# Nanobody edits against a cupin barrel protein

A tryptophan on a β-strand was the most distinctive residue of this site, offering a binder both a broad aromatic ring and a backbone to pair with. It belonged to a bacterial Cupin 2 conserved barrel domain protein, and the loops around it were rich in acidic side chains. Every structure and outcome described here was computed, and none was measured.

Target sequence: MNISSASLFADIPRQLPEELCQTLFENPTVRIERILSKGHYSAENTWYDQEQTEWVILLQGQARLSFMDGDPVELNPGDYLLLPAHCKHRVDWTSADQVSIWLAIHIRD

Starting nanobody, numbered sequentially rather than by an antibody scheme: QLQLVESGGGLVQAGGSMRLSCAASRNIDYYLVGWHRQAPGKQRELVAKIQPERTLYADSVKGRFTISRDNTKNTVYLQMNSLKVEDTAVYYCAARDIETGEEYWGQGTQVTVSS

Structure prediction before any mutation:
Amino acid sequence: MNISSASLFADIPRQLPEELCQTLFENPTVRIERILSKGHYSAENTWYDQEQTEWVILLQGQARLSFMDGDPVELNPGDYLLLPAHCKHRVDWTSADQVSIWLAIHIRD
Amino acid sequence: QLQLVESGGGLVQAGGSMRLSCAASRNIDYYLVGWHRQAPGKQRELVAKIQPERTLYADSVKGRFTISRDNTKNTVYLQMNSLKVEDTAVYYCAARDIETGEEYWGQGTQVTVSS
């Protein structure tokens, strides 16, 4: 067995027609993914509504999230959120001139 | 070319439940897959989408519909609960290649909710 390393900052596609979510690790209790966005945002009158609690950190770029039942949050690199299961949120905007790199961890309660 | 085939539609009474299936002809890991619907006389609207496990819903179906996927069967599901007459529409499966942006659509399946 070989232990190897990888970087969340490597292998960024030249083009991002859509937000790209890539599973890095998954088992029955957790799923870890990298999310790449560049100018992507949520469609009008739509909301993310996940079955699992999500811990998510912004590592590069900038974004603003809105919540159905709370104040919007602007995120800078190093900022993170814990989003409980079924916490309805939307992406208002992401940086258009650089790739935003996120790490998300989904936890089955 | 990706092919999408919807199934599971039909007639259901208000308050009932129904599950739609969208079978893809190949692996869908690199696609944003979603359900849209078009009611008579209305424009087609997004209902839900999933990529790969992140789920997004239209406000009109929040809390009542759940999108999910089974990668071993290359299939995406839409579980519809607490159905209302206004949910009556043709439901279409659509997929967008996340690298190229190319879209593919199914033929649609009719859902009719009776009072």

In the starting model, the binder's CDR2 residues Thr55 and Tyr57 and framework residue Asp59 formed backbone hydrogen bonds with the target's Asp49, Trp47 and Asn45, respectively. Binder Arg54 in CDR2 made salt bridges to target Glu33 and Glu54, while Arg96 in CDR3 paired with target Glu18.

## Trial 1: R54N and G101Y

R54N with G101Y scored far below the starting design. Binder Arg54 had rested against target Cys21 while pairing with two glutamates, whereas Gly101 in CDR3 had only grazed target Pro17. The variant could not be placed reliably. Short, neutral asparagine cannot form salt bridges, a plausible cause, although the bulky tyrosine may also have mattered.

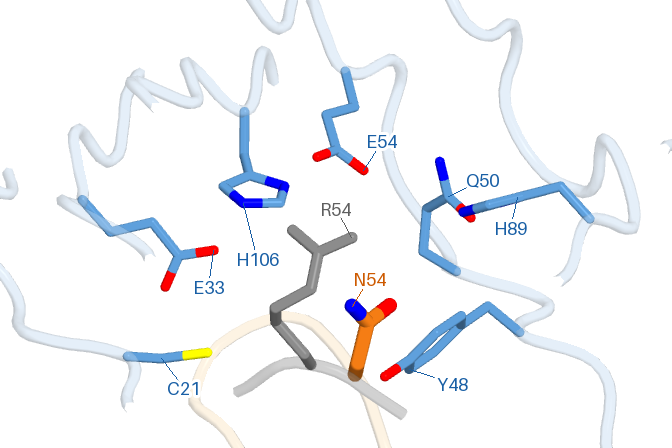
R54N is shown with the old side chain in gray, the new one in orange and target residues, including Cys21, Glu33 and Glu54, in blue. Dashes in these pictures mark polar contacts in a single prediction; some don't hold up in repeat predictions, and the text doesn't count them.

## Trial 2: L32I and R54N

Predicted binding was also far weaker with L32I and R54N. Leu32 in CDR1 had touched target Glu18, but no dependable model showed what isoleucine did there. The edit shared with the first trial pointed toward the loss of Arg54, without isolating it.

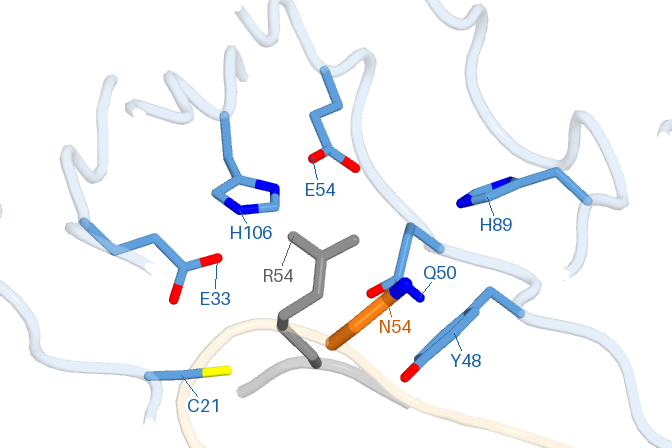
R54N appears near target Cys21, Glu33 and Glu54, with the variant laid onto the earlier design's pose.

## Trial 3: Y57L

Y57L alone was expected to give a much weaker binder. Binder Tyr57 had bonded to the backbone of target Trp47 and lain against Asp49; with leucine, the binding geometry became uncertain. Leucine has the same backbone groups, so the aromatic side chain probably helped hold the pairing in place.

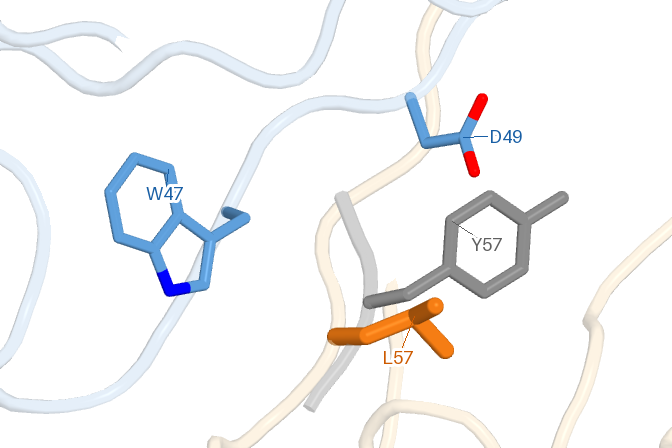
Y57L is shown beside target Trp47 and Asp49.

## Trial 4: L32S and Y57L

Combining L32S with Y57L scored far below the starting design, still the running best. No trustworthy complex emerged. Serine offers less surface than leucine to target Glu18, but Y57L had caused a large drop by itself, so serine's effect remained unknown.

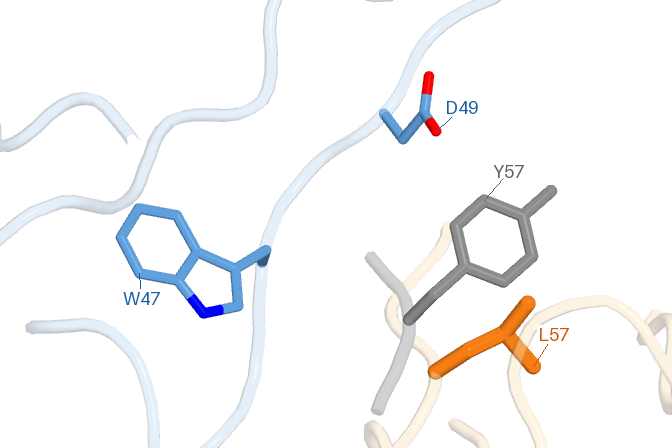
Target Trp47 and Asp49 are drawn around Y57L.

## Trial 5: I98V

With I98V, predicted binding was stronger, and this variant became the running best. In CDR3, valine kept isoleucine's contacts with target Glu18 and Leu20, while binder Gln51 gained a hydrogen bond to the backbone of target Cys21. Trimming one carbon from a branched side chain may have let the neighbouring loops settle more favorably.

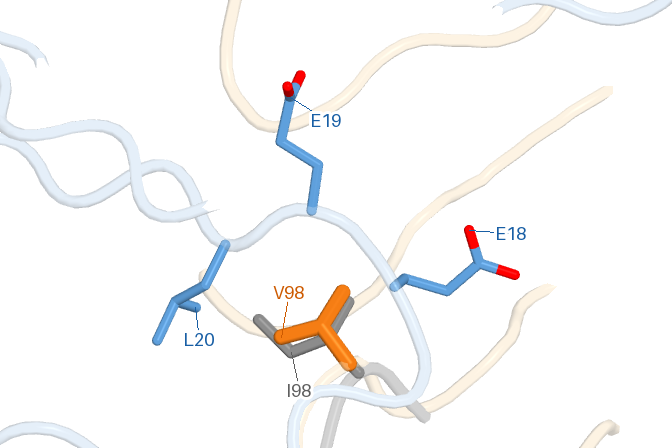
I98V is shown next to target Glu18, Glu19 and Leu20.

## Trial 6: L32D and L56F

The pair L32D and L56F scored far below the running best. Binder Leu32 had touched target Glu18, and Leu56 had nestled against target Thr46, Trp47 and Tyr48. The new contacts could not be assigned. Aspartate may have repelled Glu18, phenylalanine may have crowded the strand, or both.

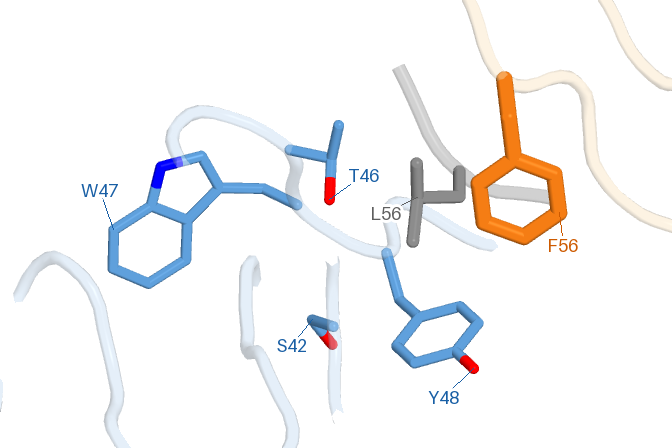
L56F is drawn with target Ser42, Thr46, Trp47 and Tyr48.

## Trial 7: Y30W and R54Y

Y30W and R54Y together made predicted binding much weaker. Tyr30 in CDR1 had leaned on target Leu20, while binder Arg54 had contacted target Cys21 and Ile35 besides making its salt bridges. The variant found no convincing placement. Losing the positive charge fitted the earlier results, though the larger ring at position 30 could have contributed.

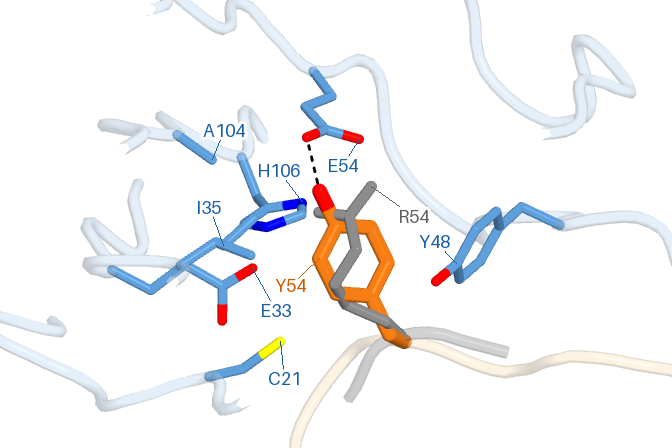
R54Y appears among target Cys21, Glu33, Ile35 and Glu54.

## Trial 8: T55K and V98P

T55K with V98P scored above the running best, and both edits were carried forward. Binder Lys55 kept the backbone's hydrogen bonds to target Asp49 and Gln50, losing threonine's additional bond to Asp49. Binder Pro98 touched target Leu20 but no longer Glu18, and Gln51 lost its bond to target Cys21.

These contacts did not explain the gain. A positive charge may have suited the acidic loop, but neither edit was tested alone.

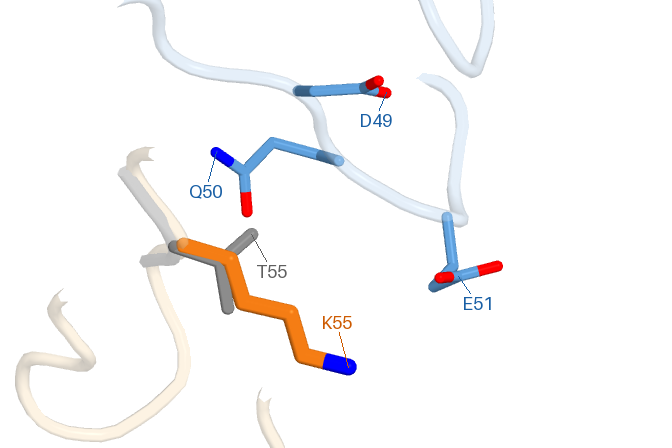
T55K is shown beside target Asp49, Gln50 and Glu51.

## Trial 9: K55T and L56H

The variant carrying K55T and L56H was expected to be a far weaker binder. Lys55 and Leu56 had lain along the target from Thr46 to Gln50, and their replacements could not be located with confidence. Threonine had been compatible with this interface before, so suspicion fell mainly on putting polar histidine in a hydrophobic residue's place.

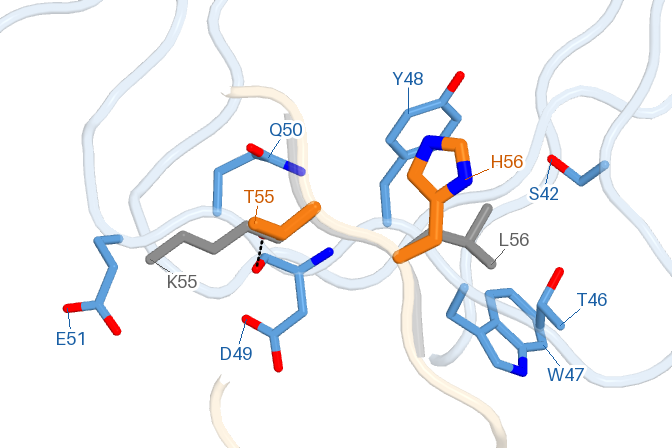
L56H and K55T are drawn along the target stretch from Thr46 to Glu51.

## Trial 10: R54L

On its own, R54L scored far below the running best. Arginine had touched target Ile35 and paired with Glu33 and Glu54, whereas leucine yielded no reliable complex. This isolated the importance of binder position 54. Asparagine, tyrosine and leucine all lack arginine's combination of reach and charge, which this acidic patch seemed to favor.

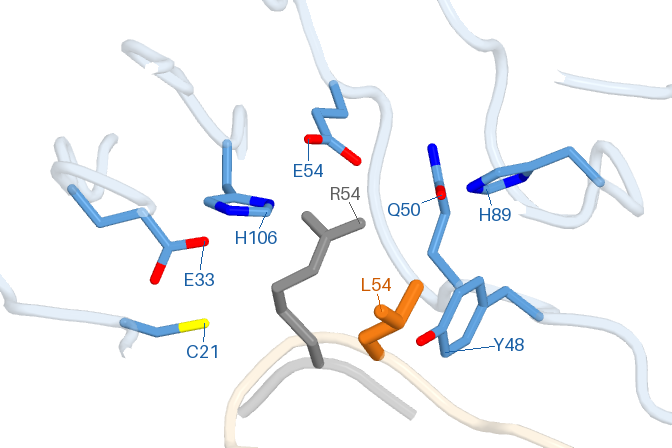
R54L is shown with target Cys21, Glu33, Tyr48 and Glu54.

## Trial 11: E53D and K55T

Predicted binding was weaker after E53D and K55T. Binder Asp53 kept glutamate's contact with target Arg31, touched His106 and added salt bridges to Arg31 and Arg108. Thr55 regained its extra bond to target Asp49 but lacked the one to Gln50. Meanwhile, binder Arg54 exchanged its bridges to target Glu33 and Glu54 for interactions with Glu19 and Tyr48. That rearrangement, or the missing lysine, may have outweighed the new pairings.

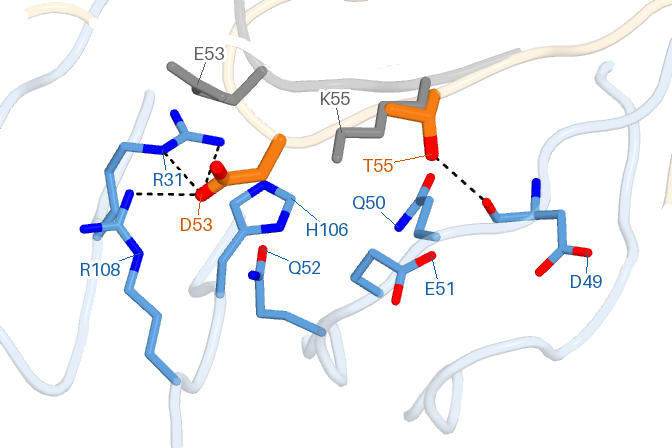
K55T and E53D appear with target Arg31, Asp49, Gln50, His106 and Arg108.

## Trial 12: Q51H and K55Y

Q51H plus K55Y scored below the running best. In CDR2, His51 still touched target Cys21 but lost glutamine's hydrogen bond to the Glu19 backbone. Tyr55 kept the backbone pairing with target Asp49 and rested against Gln50 instead of bonding to it. Binder Asp29 and Glu53 gained salt bridges to target Arg31, but Glu53 approached the like-charged target Glu26, and Arg54 lost its bridge to target Glu33. Neither edit could be singled out.

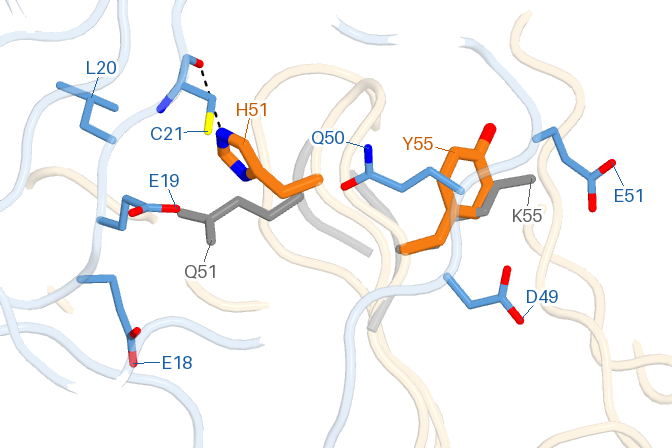
K55Y and Q51H are shown near target Glu19, Cys21, Asp49 and Gln50.

## Trial 13: P52R and K55T

A weaker binder was expected from P52R with K55T. Pro52 in CDR2 had sat against target Cys21; arginine bonded to that residue's backbone but brought its positive charge close to target Arg31. Binder Glu53 paired with Arg31 while nearing target Glu26, and Thr55 again traded the Gln50 bond for one to Asp49. Repulsion and the loss of lysine were both plausible costs.

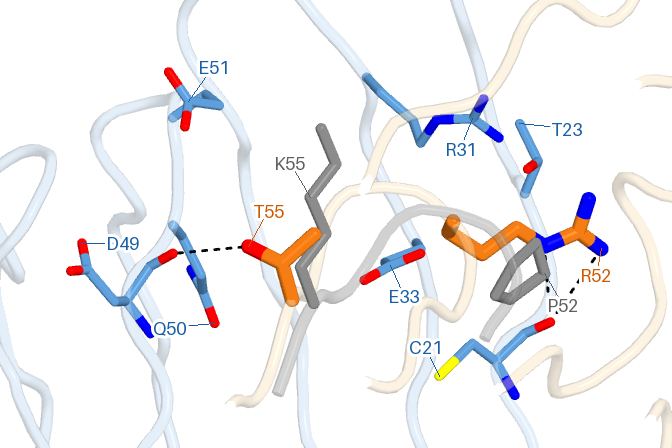
K55T and P52R are drawn with target Cys21, Arg31, Asp49 and Gln50.

## Trial 14: P98V and E99L

P98V and E99L strengthened predicted binding, giving a new running best. In CDR3, position 98 shifted its contact from target Leu20 to Glu18, and position 99 moved from Leu20 to Pro13. Binder Tyr30 now touched target Leu20 and hydrogen-bonded to Gln22, although Gln51 lost its bond to target Glu19 and Leu56 its contact with Trp47.

Leucine offered a nonpolar partner for the target's proline and removed a negative charge near an acidic loop. That was a reasonable explanation, but valine's share could not be separated.

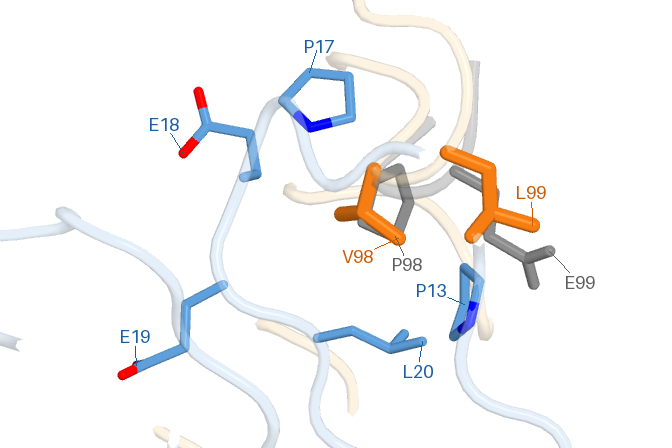
P98V and E99L appear beside target Pro13, Glu18 and Leu20.

## Trial 15: K55T and L56H

Applied to the new running best, K55T and L56H scored far below it. Binder Lys55 had by now formed a salt bridge with target Glu51, which threonine lost along with the backbone-to-backbone bond to Asp49, despite making other hydrogen bonds to Asp49 and Gln50. His56 retained contact with target Tyr48 but not Thr46. The changes suggested a loosened pairing between CDR2 and the target.

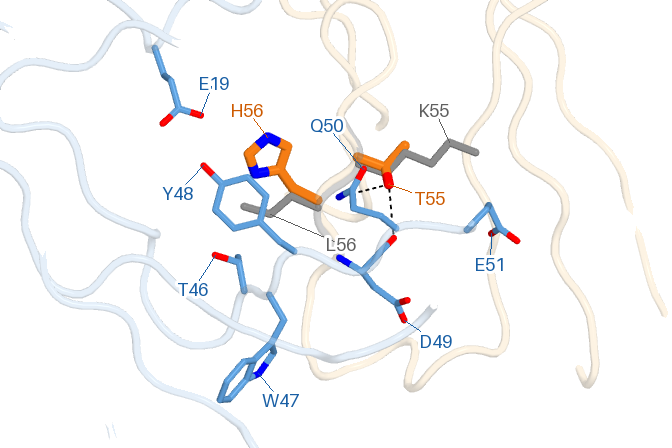
K55T and L56H are shown with target Thr46, Tyr48, Asp49 and Glu51.

## Trial 16: K55T and V98P

With K55T and V98P, predicted binding was weaker. Binder Thr55 held on to target Asp49 but lost the Gln50 bond and the Glu51 salt bridge. Pro98 touched target Leu20 in place of Glu18, while binder Tyr30 and Leu32 parted from target Gln22 and Glu18, respectively. Gains elsewhere, including a bridge from binder Asp29 to target Arg31, apparently did not compensate. The milder drop also suggested that histidine had caused much of the preceding one.

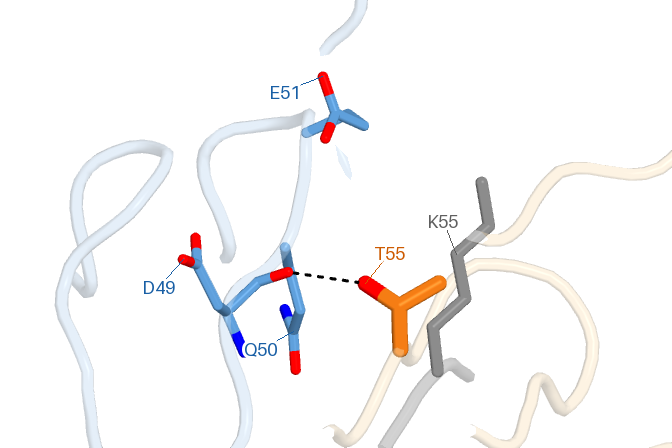
K55T is drawn next to target Asp49, Gln50 and Glu51.

## Trial 17: E53D and R96K

E53D with R96K scored about level with the running best, which was retained. Binder Asp53 still touched target Arg31, though it lay near the like-charged Glu26. Lys96 preserved arginine's contact and salt bridge with target Glu18. Keeping both charges seemed sufficient, unless opposing effects had cancelled.

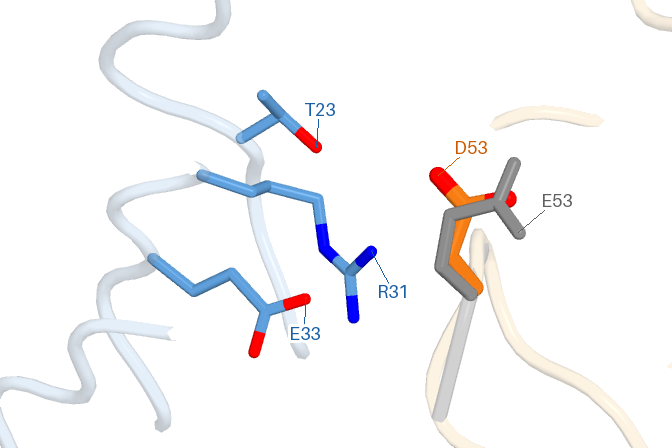
E53D is shown near target Thr23, Arg31 and Glu33.

## The final design: T55K, I98V and E99L

The best design overall came from trial 14. It scored far above the starting nanobody, and its interface was modelled with confidence.

Final sequence: QLQLVESGGGLVQAGGSMRLSCAASRNIDYYLVGWHRQAPGKQRELVAKIQPERKLYADSVKGRFTISRDNTKNTVYLQMNSLKVEDTAVYYCAARDVLTGEEYWGQGTQVTVSS

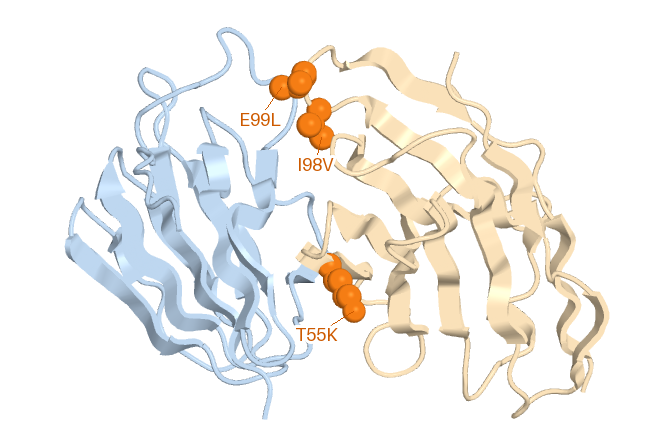
The whole final complex is shown with the target in pale blue, the binder in pale orange and the side chains that differ from the start as orange spheres.

## What this target wanted from a binder

The predictions favored backbone pairing from binder positions 55, 57 and 59 to target Asp49, Trp47 and Asn45, supported by leucine at 56 and tyrosine at 57. Arginine was strongly preferred at 54, although the final model showed it against target Cys21 and Ile35 without its earlier salt bridges, so its shape may have mattered alongside its charge.

Around that core, the favored designs placed positive side chains at binder positions 55 and 96, facing target Glu51 and Glu18. They carried compact valine at 98 and nonpolar leucine at 99, with Tyr30 reaching target Leu20 and Gln22. The evidence for positions 55, 56, 96 and 99 came only from paired edits.

The clearest changes to avoid were a neutral residue at binder position 54 and leucine at 57. More tentatively, the predictions disfavored histidine or phenylalanine at 56, an acidic residue at 32 beside target Glu18, and arginine at 52 beside target Arg31.